# A minibinder for a sigma-70 family factor

Our target, an RNA polymerase sigma factor of the sigma-70 family from Eubacteriales, has this sequence: MYEDYEDYIAHYSKDLTRLCISLCGNVSDADDLFQETWYKAIKNFSKYKKDRPFDKWLFAICVNTYKDNLRLSYNKKRYLFRTEEEEKAFLNSVTYGEHEQAEEYLQLHRAIATLSKKLRITLTLFYFKDYTVKEISEILNIPEGTVKSRLNTARRIIKRRLENEK

Our starting binder, 83 residues long, is this: MKRIVTKEERKELWKKLKELREKYPDSREKAQEELEKLLKEVEKEDYEKAKTKEEKEEVEDFFDEFRKAANLLFFIYYPDENQ

Backbone model:
């Protein structure tokens, strides 16, 4: 088996790109985060413990890199789009799917995109990257109660958005 | 591009998700159980149709993403499991 990282990069780059865009809310900052994340992952690959899923290890590096740069990121606006075209481009970007998306799927991701960055990060880690509350607490350096509170708030906001969409 | 998980199948799966949620409004576990039973059957059929590595990845990616989105929607509509 290769000791280089080509197979990992090929396999996980789609998922990492999705996370970066979700965290940053724009393609330029996401590209910077993506590159820095892979740089750090490669640099620290000897520290990767094979009993941990690689995607969880990689995504933790991504989130921690984002947090280290967050003074820039926390000043970003809560919503992602100013136009329907920007929304459609974002949705196509985060799904990376060739398949046409059902309206319910698009409505869900539109609602997710309206969350504040803190809520969106927490929800994404939990529901789309399969982190536990405890893991999210450690990654974000916040109490587990705050993770649960953010998930509940995010859920309530999303439910309200979906009901307004009919 | 040829799609193994067709447009019509995707729409039908989302319709079934809504139907199961409405059929079992008081039991997330029952709704999730019935959905997973359906997904296992449909995913197996689609995976068997896939001939290339790219087509197999299409099927895997779709059903993985669908399950994640469905889980979030169940969490939204059955909130008691998180309190």
């Amino acid at each position: 088996m290769y000791e280089d990282y080509e197979d990992y990069i090929a396999h996980y780059s789609k998922d990492l790109t999705r996370l970066c865009i979700s965290l940053c809310g724009n393609v330029s900052d996401a590209d910077d985060l993506f590159q820095e994340t892979w740089y750090k992952a490669i640099k620290n690959f000897s520290k990767y413990k094979k009993d941990r899923p690689f995607d969880k290890w990689l995504f933790a590096i991504c989130v921690n890199t984002y947090k280290d740069n967050l003074r820039l990121s926390y000043n970003k606006k809560r919503y992602l789009f100013r136009t329907e075209e920007e929304e459609k481009a974002f949705l196509n970007s985060v799904t990376y799917g060739e398949h046409e998306q059902a309206e319910e799927y698009l409505q869900l991701h539109r609602a997710i995109a309206t969350l504040s960055k803190k809520l969106r990060i927490t929800l994404t880690l939990f529901y789309f990257k399969d982190y536990t509350v405890k893991e999210i607490s450690e990654i974000l350096n916040i109490p587990e109660g705050t993770v649960k509170s953010r998930l509940n708030t995010a859920r309530r906001i999303i439910k309200r958005r979906l009901e307004n969409e009919k | 591009m040829k799609r193994i998980v067709t447009k019509e199948e995707r729409k039908e799966l989302w319709k079934k998700l809504k139907e199961l949620r409405e059929k079992y409004p008081d039991s997330r576990e029952k709704a999730q159980e019935e959905l997973e039973k359906l997904l296992k059957e449909v995913e197996k059929e689609d995976y068997e149709k896939a001939k290339t590595k790219e087509e197999k990845e299409e099927v895997e990616d779709f059903f993985d993403e669908f399950r994640k989105a469905a889980n979030l929607l169940f969490f939204i509509y059955y909130p008691d499991e998180n309190q």

Let's look at the site. Binder helix 3 lies across a largely hydrophobic patch formed by the target's Tyr105, Leu108, Leu123, Tyr127 and Phe128, and reaches on to Arg155, Ile158 and Lys159. Binder helix 1 sits by an acidic target loop around Glu100. The target's Lys14 and Arg18 lie at the edge. Any residue numbered above 83 belongs to the target, and substitutions are always in the binder.

Every structure and outcome here is computed, and none comes from the bench. We compare each mutant with the best design so far, and substitutions carry forward only when it ranks better.

## Helix 3 and the hydrophobic patch

We begin with Asp61Ser/Ile76Glu, and predicted affinity is far lower. The mutant has no reliable pose. Originally, binder Asp61 forms a salt bridge with target Lys14, and Ile76 rests against Ile158 and the side chains of Arg155 and Lys159. Serine cannot make that bridge, and glutamate brings charge beside a hydrophobic residue, so either could be responsible.

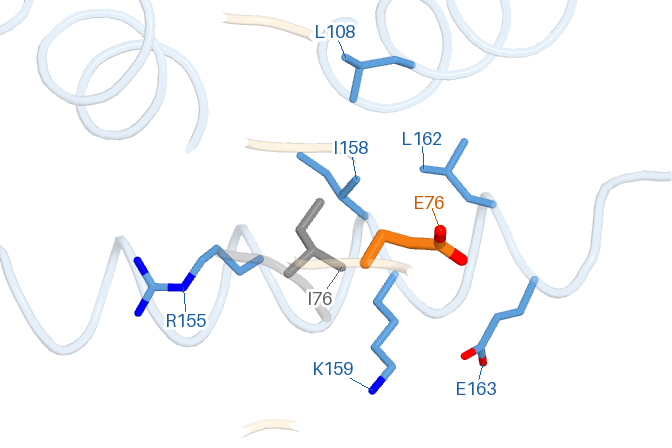
Ile76Glu near Arg155, Ile158 and Lys159, with the old side chain gray, the new one orange and the target's residues blue. Here and below, any dashes link polar atoms that lie close in one sampled model; only those that persist from model to model count as bonds in the text.

Glu60Ile/Ile76Val ranks about the same, so we keep the starting design. Position 60 has no lasting contact either way. Valine keeps the partners of Ile76, and binder Asn71 gains a contact with Tyr127. A slightly smaller branched hydrophobe seems acceptable at 76.

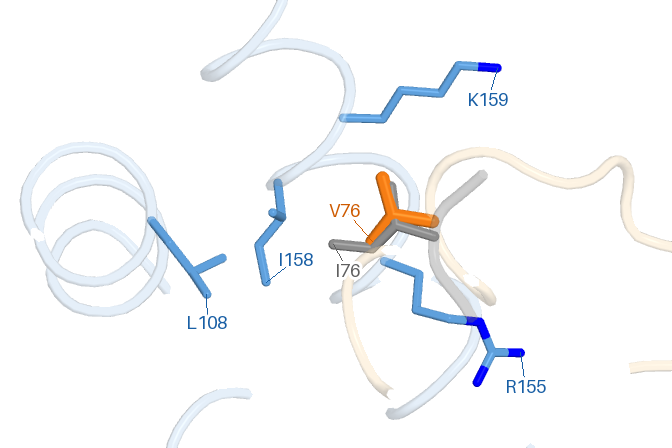
Ile76Val with target Leu108, Arg155, Ile158 and Lys159.

With Leu72Glu/Ile76Phe, the modelled interaction gets much weaker. Binder Leu72 normally nestles among Leu108, Leu123, Tyr127 and Phe128. Now the binder shifts: Glu72 pairs with target Arg18 and hydrogen-bonds to Tyr105 and His109, while Phe76 takes over much of leucine's pocket. The new polar contacts apparently do not make up for the original fit.

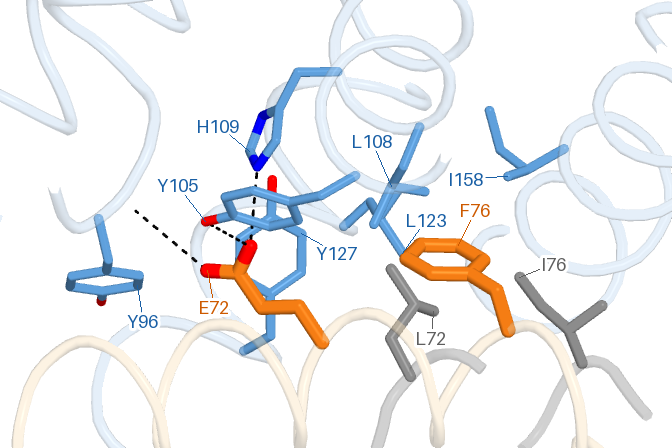
Leu72Glu/Ile76Phe among target Tyr105, Leu108, His109, Leu123 and Tyr127.

Met1Lys/Leu72Phe is expected to reduce affinity sharply. Neither residue at position 1 holds on to the target, which points toward 72. The ring reaches Ile112 and Ile158 but loses Phe128, and binder Glu65 stops packing against Tyr105 and Phe128. Perhaps the extra bulk changes how the helix sits.

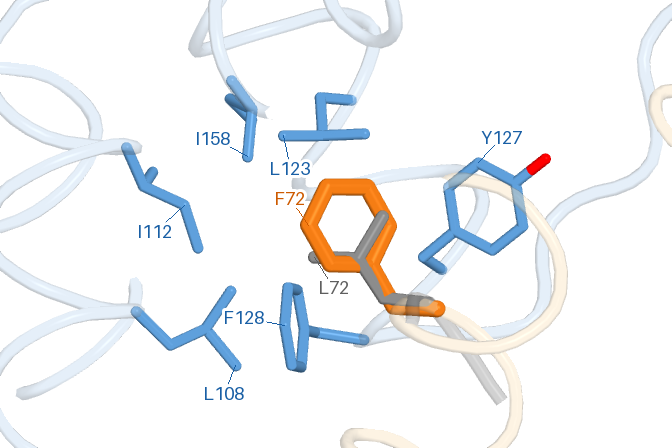
Leu72Phe with target Leu108, Ile112, Leu123, Tyr127, Phe128 and Ile158.

## The flanks of helix 3

Lys68Arg/Leu73Phe leaves predicted affinity essentially unchanged. Arginine still touches Phe128, but gives up lysine's hydrogen bond to that residue's backbone and approaches the like charge of target Arg18. Phe73 loses leucine's contact with Leu108. Gains elsewhere, including a salt bridge from binder Lys18 to Glu104, may compensate.

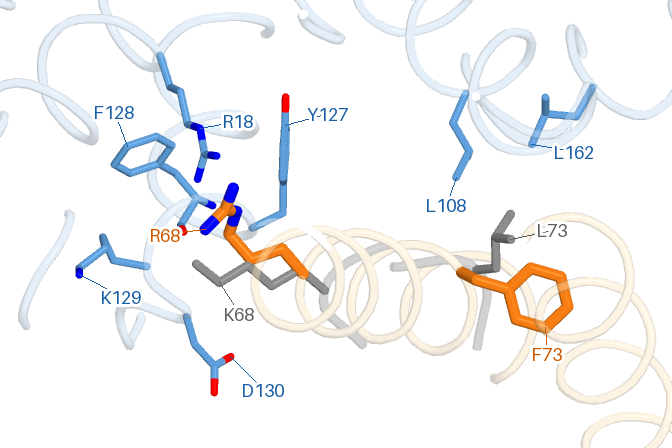
Lys68Arg/Leu73Phe near target Arg18, Leu108 and Phe128.

For Lys68Asp/Asn82Met, the ranking hardly moves. Asp68 trades Phe128 for Tyr127 and a salt bridge with target Arg18. In the binder's tail, where asparagine had no stable partner, Met82 finds Phe126, Lys148 and Leu151. Position 68 seems to accept either charge, though Met82 could be masking a cost.

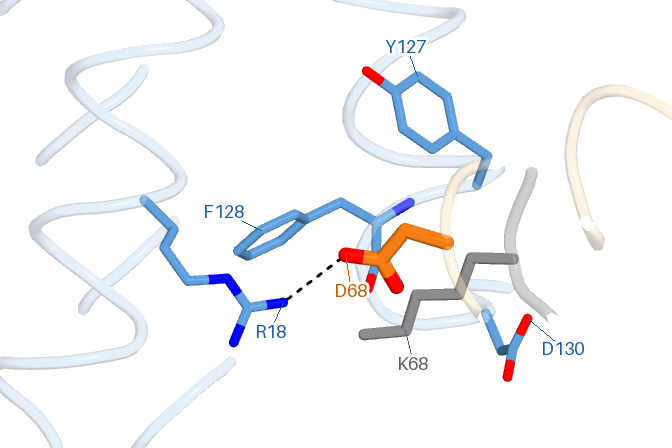
Lys68Asp with target Arg18, Tyr127, Phe128 and Asp130.

Glu65Ile/Phe75Asp ranks better and becomes the best design so far. Binder Glu65 had a salt bridge with target Arg18, a hydrogen bond to Tyr105, and packing against Tyr105 and Phe128. Isoleucine instead lies against Tyr96 and Tyr105, while binder Ala69 now meets Phe128. At 75, aspartate keeps phenylalanine's contact with Tyr127 and adds a hydrogen bond to it. Tyrosine offers both a nonpolar ring and a polar hydroxyl, so both substitutions make chemical sense, and we cannot divide the credit.

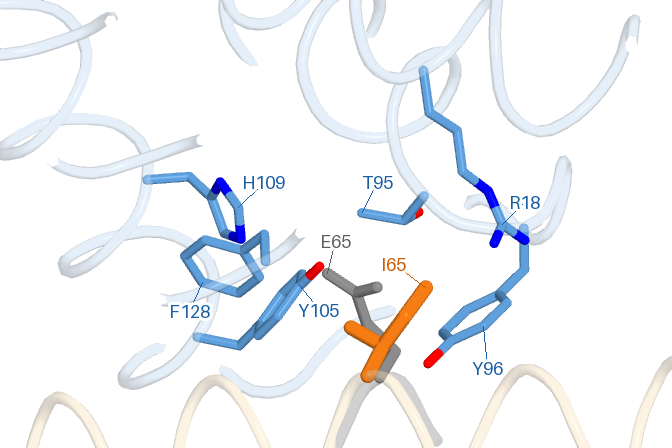
Glu65Ile with target Arg18, Tyr96, Tyr105 and Phe128.

## The acidic loop and the target's tyrosines

On this new background, Arg10His/Ile76Trp ranks far worse. No dependable pose emerges. Binder Arg10 now forms a salt bridge with Glu98, which the shorter, mostly neutral histidine is unlikely to keep. Tryptophan may also be too large for the space Ile76 fills beside Ile158.

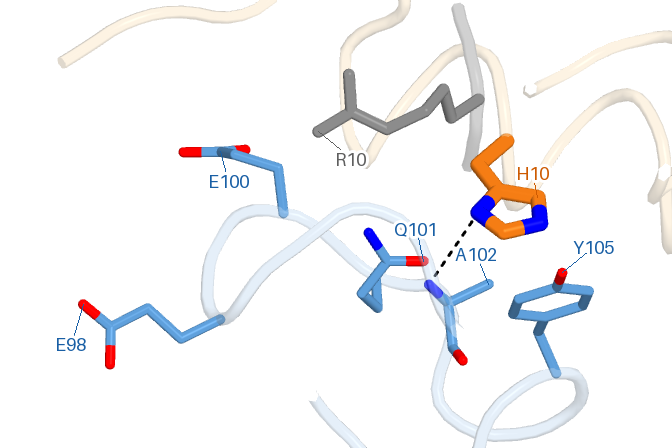
Arg10His by target Glu98, Glu100, Gln101 and Ala102.

Arg3Met/Ile65Val is expected to leave affinity about where it is. Methionine drops the salt bridge between binder Arg3 and Glu98. Where Ile65 packed against Tyr96 and Tyr105, valine only grazes Tyr105, Phe128 and target Arg18. Neither that bridge nor snug packing at 65 looks essential.

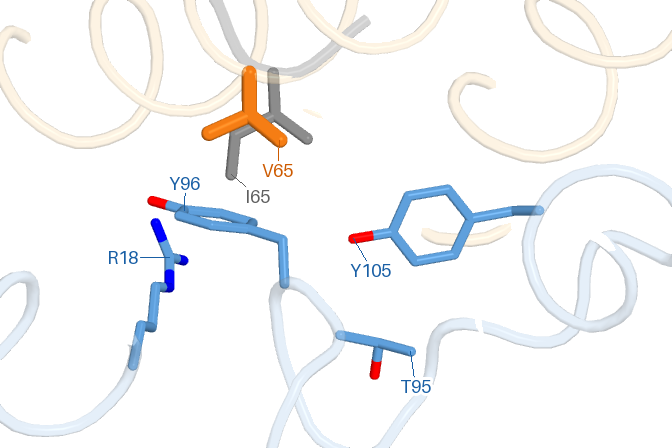
Ile65Val near target Arg18, Tyr96 and Tyr105.

With Lys7Tyr/Asp75Glu, the modelled interaction holds steady. Tyr7 exchanges lysine's salt bridge with Glu100 for packing along Glu100 and Gln101. The longer Glu75 keeps the hydrogen bond to Tyr127 and also pairs with Arg155. Either acid seems to suit position 75, and we stay with aspartate.

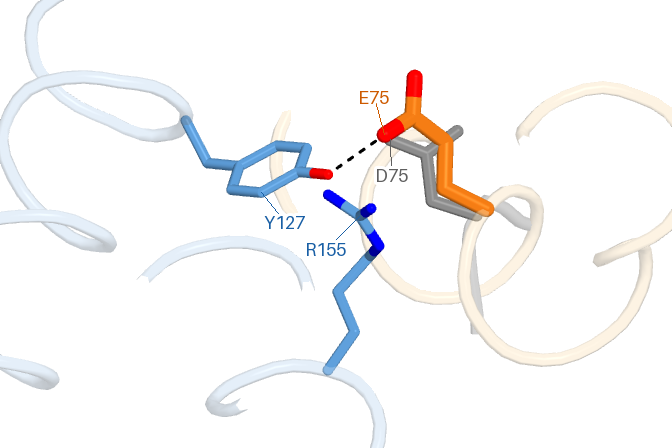
Asp75Glu with target Tyr127 and Arg155.

Arg3Glu/Arg10Asn makes no real difference to predicted affinity. Both binder arginines paired with Glu98. Now Glu3 has no regular partner, and Asn10 just brushes Glu100 and Ala102. These bridges appear dispensable, which makes tryptophan the likelier cause of the Arg10His/Ile76Trp result.

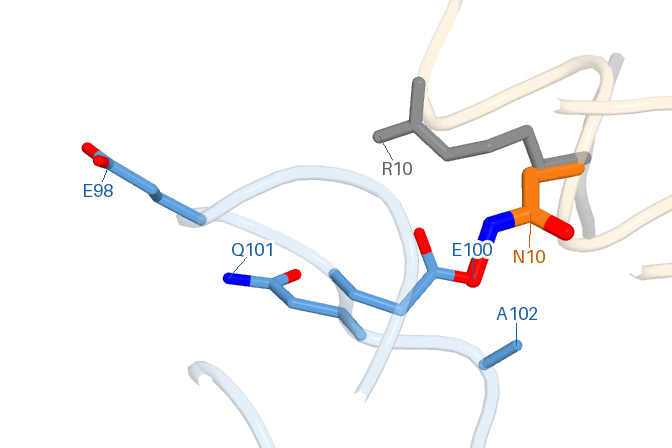
Arg10Asn beside target Glu98, Glu100 and Ala102.

Next comes Leu72Trp/Asp75Tyr, for which predicted affinity is much lower. The binder cannot be placed with confidence. Leu72 had been packing against Leu123, Tyr127 and Phe128, with Asp75 hydrogen-bonded to Tyr127. Large rings at both positions, a helical turn apart, may crowd that tyrosine.

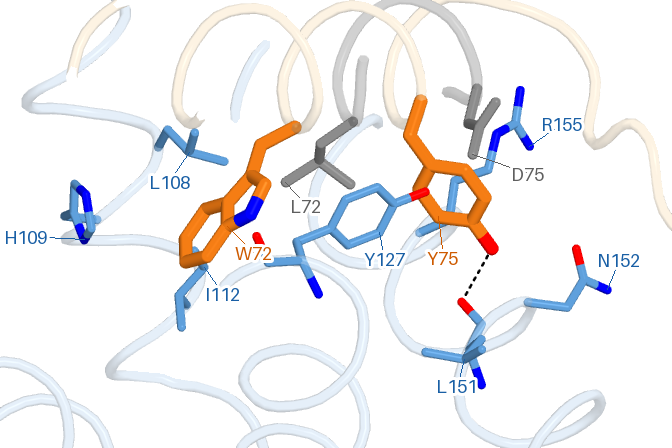
Leu72Trp/Asp75Tyr near target Leu108, Ile112, Tyr127 and Arg155.

## Contacts along helices 1 and 3

Lys7Leu/Asp61Arg is expected to enhance affinity, and we carry both substitutions forward. Leucine replaces the salt bridge to Glu100 with packing against Glu100 and Gln101. Along the same helix, binder Lys11 gains Ala102 and binder Trp14 regains Glu104. Arg61 has no persistent contact, whereas aspartate touched Tyr96 and paired with target Lys14 and Arg18.

Helix 1 may be sitting more closely, but tyrosine at 7 made similar contacts without a gain, so the contacts do not fully explain this. Still, the bridges at 61 look dispensable, which casts suspicion on Ile76Glu in our first mutant.

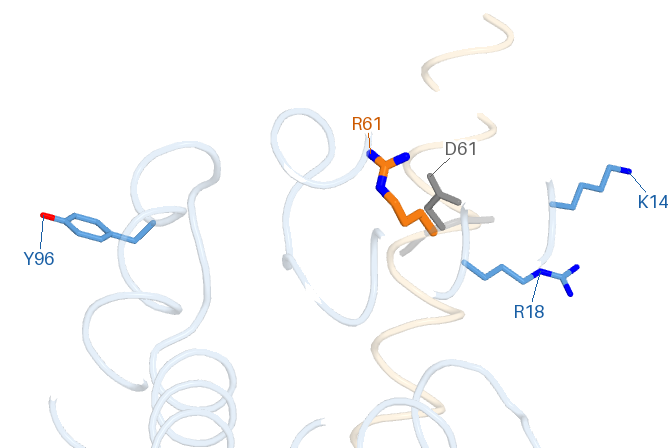
Asp61Arg with target Lys14, Arg18 and Tyr96.

Leu72Phe/Asp75Ile makes the modelled interaction far weaker. Phe72 again loses Phe128, this time picking up Leu108 and Ile158, and binder Ala69 loses Phe128 too. Ile75 touches Tyr127 but cannot hydrogen-bond to it. That may contribute, although Phe72 has now accompanied a large drop with different partner substitutions.

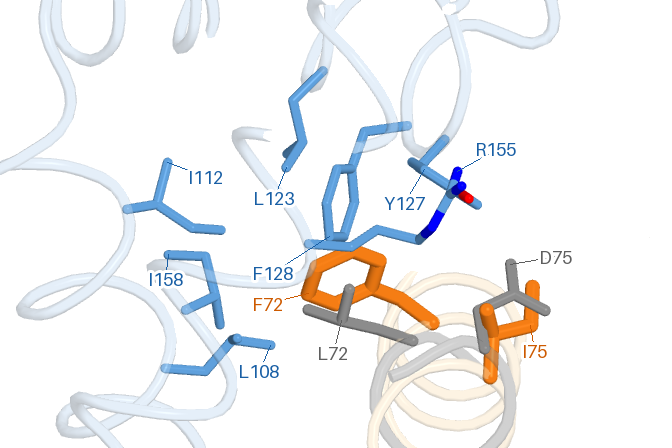
Leu72Phe/Asp75Ile among target Leu108, Leu123, Tyr127, Phe128 and Ile158.

Arg10Tyr/Leu73Phe ranks worse. In the best design so far, binder Arg10 hydrogen-bonds to the backbone of Glu100. Tyrosine goes to Tyr105 and Leu106 instead, the pose shifts, and binder Leu7 and Lys11 come off the loop. Phe73 again loses Leu108. Since it was tolerated in an earlier background, I suspect the tyrosine more.

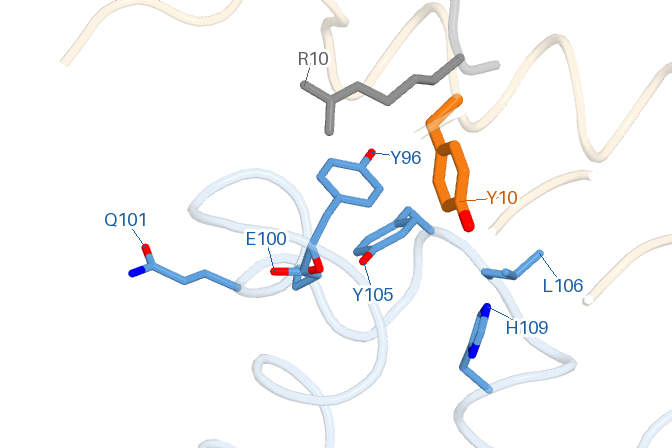
Arg10Tyr near target Glu100, Gln101, Tyr105 and Leu106.

For Leu7Gln/Asp75Pro, predicted affinity is far lower. We get no trustworthy pose to inspect. Glutamine puts a polar group where leucine lay against Glu100 and Gln101. Proline cannot make aspartate's hydrogen bond to Tyr127 and tends to disrupt helices, making it a plausible cause so close to binder Leu72 and Ile76.

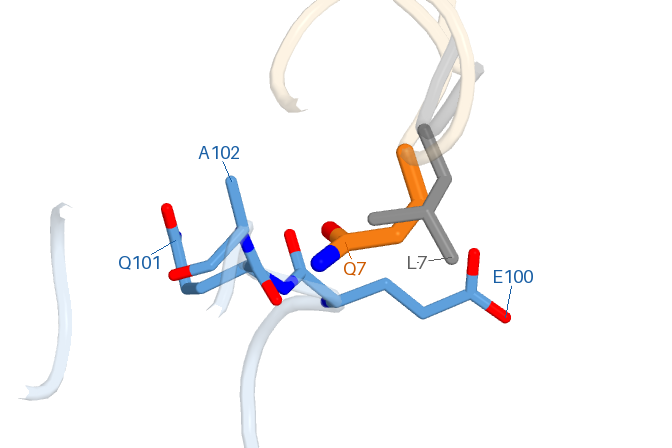
Leu7Gln laid onto the earlier design's pose, with target Glu100, Gln101 and Ala102.

Leu7Ala/Leu72Lys is expected to reduce affinity greatly. Here too, the binder's position is unresolved. Alanine removes most of the side chain that met Glu100 and Gln101, and lysine would put a charge among Leu123, Tyr127 and Phe128. Both could be costly.

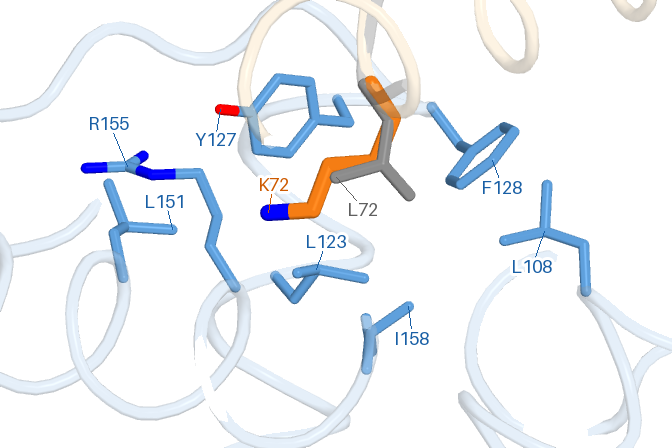
Leu72Lys laid onto the earlier design's pose, with target Leu108, Leu123, Tyr127 and Phe128.

Leu7Ala/Lys11Tyr ranks far worse. Ala7 no longer reaches Glu100 or Gln101, while Tyr11 keeps lysine's contact with Ala102. Binder Trp14 loses Glu104, although binder Arg21 and Leu73 pick it up. Lost packing at 7 is a reasonable explanation, but we cannot clear the tyrosine.

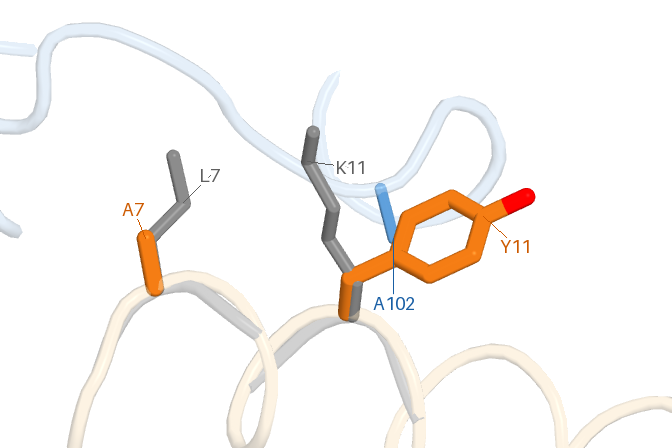
Leu7Ala/Lys11Tyr with target Ala102, the old binder laid onto the new pose.

## The whole interface

The best design overall carries Lys7Leu/Asp61Arg/Glu65Ile/Phe75Asp. It ranks far better than the start, and its interface is predicted with confidence.

Here is its sequence: MKRIVTLEERKELWKKLKELREKYPDSREKAQEELEKLLKEVEKEDYEKAKTKEEKEEVERFFDIFRKAANLLFDIYYPDENQ

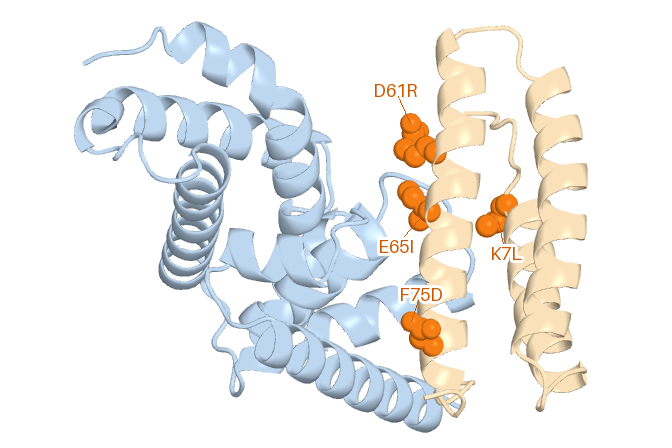
The final complex, with the target pale blue, the binder pale orange and the side chains that differ from the start as orange spheres.

So what does this target want? Because the substitutions come in pairs, our conclusions about single positions are inferences. The predictions favor medium-sized aliphatic side chains on helix 3: leucine at binder position 72, against Leu123, Tyr127 and Phe128, and isoleucine or valine at 76, against Arg155, Ile158 and Lys159. Every mutant with a charged or aromatic residue at either position ranks far worse.

Around that core, they favor an acid at 75 that can hydrogen-bond to Tyr127, and a branched hydrophobe at 65 beside Tyr105. On helix 1, they favor a side chain at 7 long enough to lie along Glu100 and Gln101, with leucine in the best design. Binder Trp14 rests on Ala102, Glu104 and Tyr105, though we never vary it.

Binder positions 3, 61 and 68 look flexible, and the peripheral salt bridges seem to add little predicted affinity. What the predictions argue against is bulk or charge at 72 and 76, and, less certainly, proline at 75, alanine at 7 and a large ring at 10.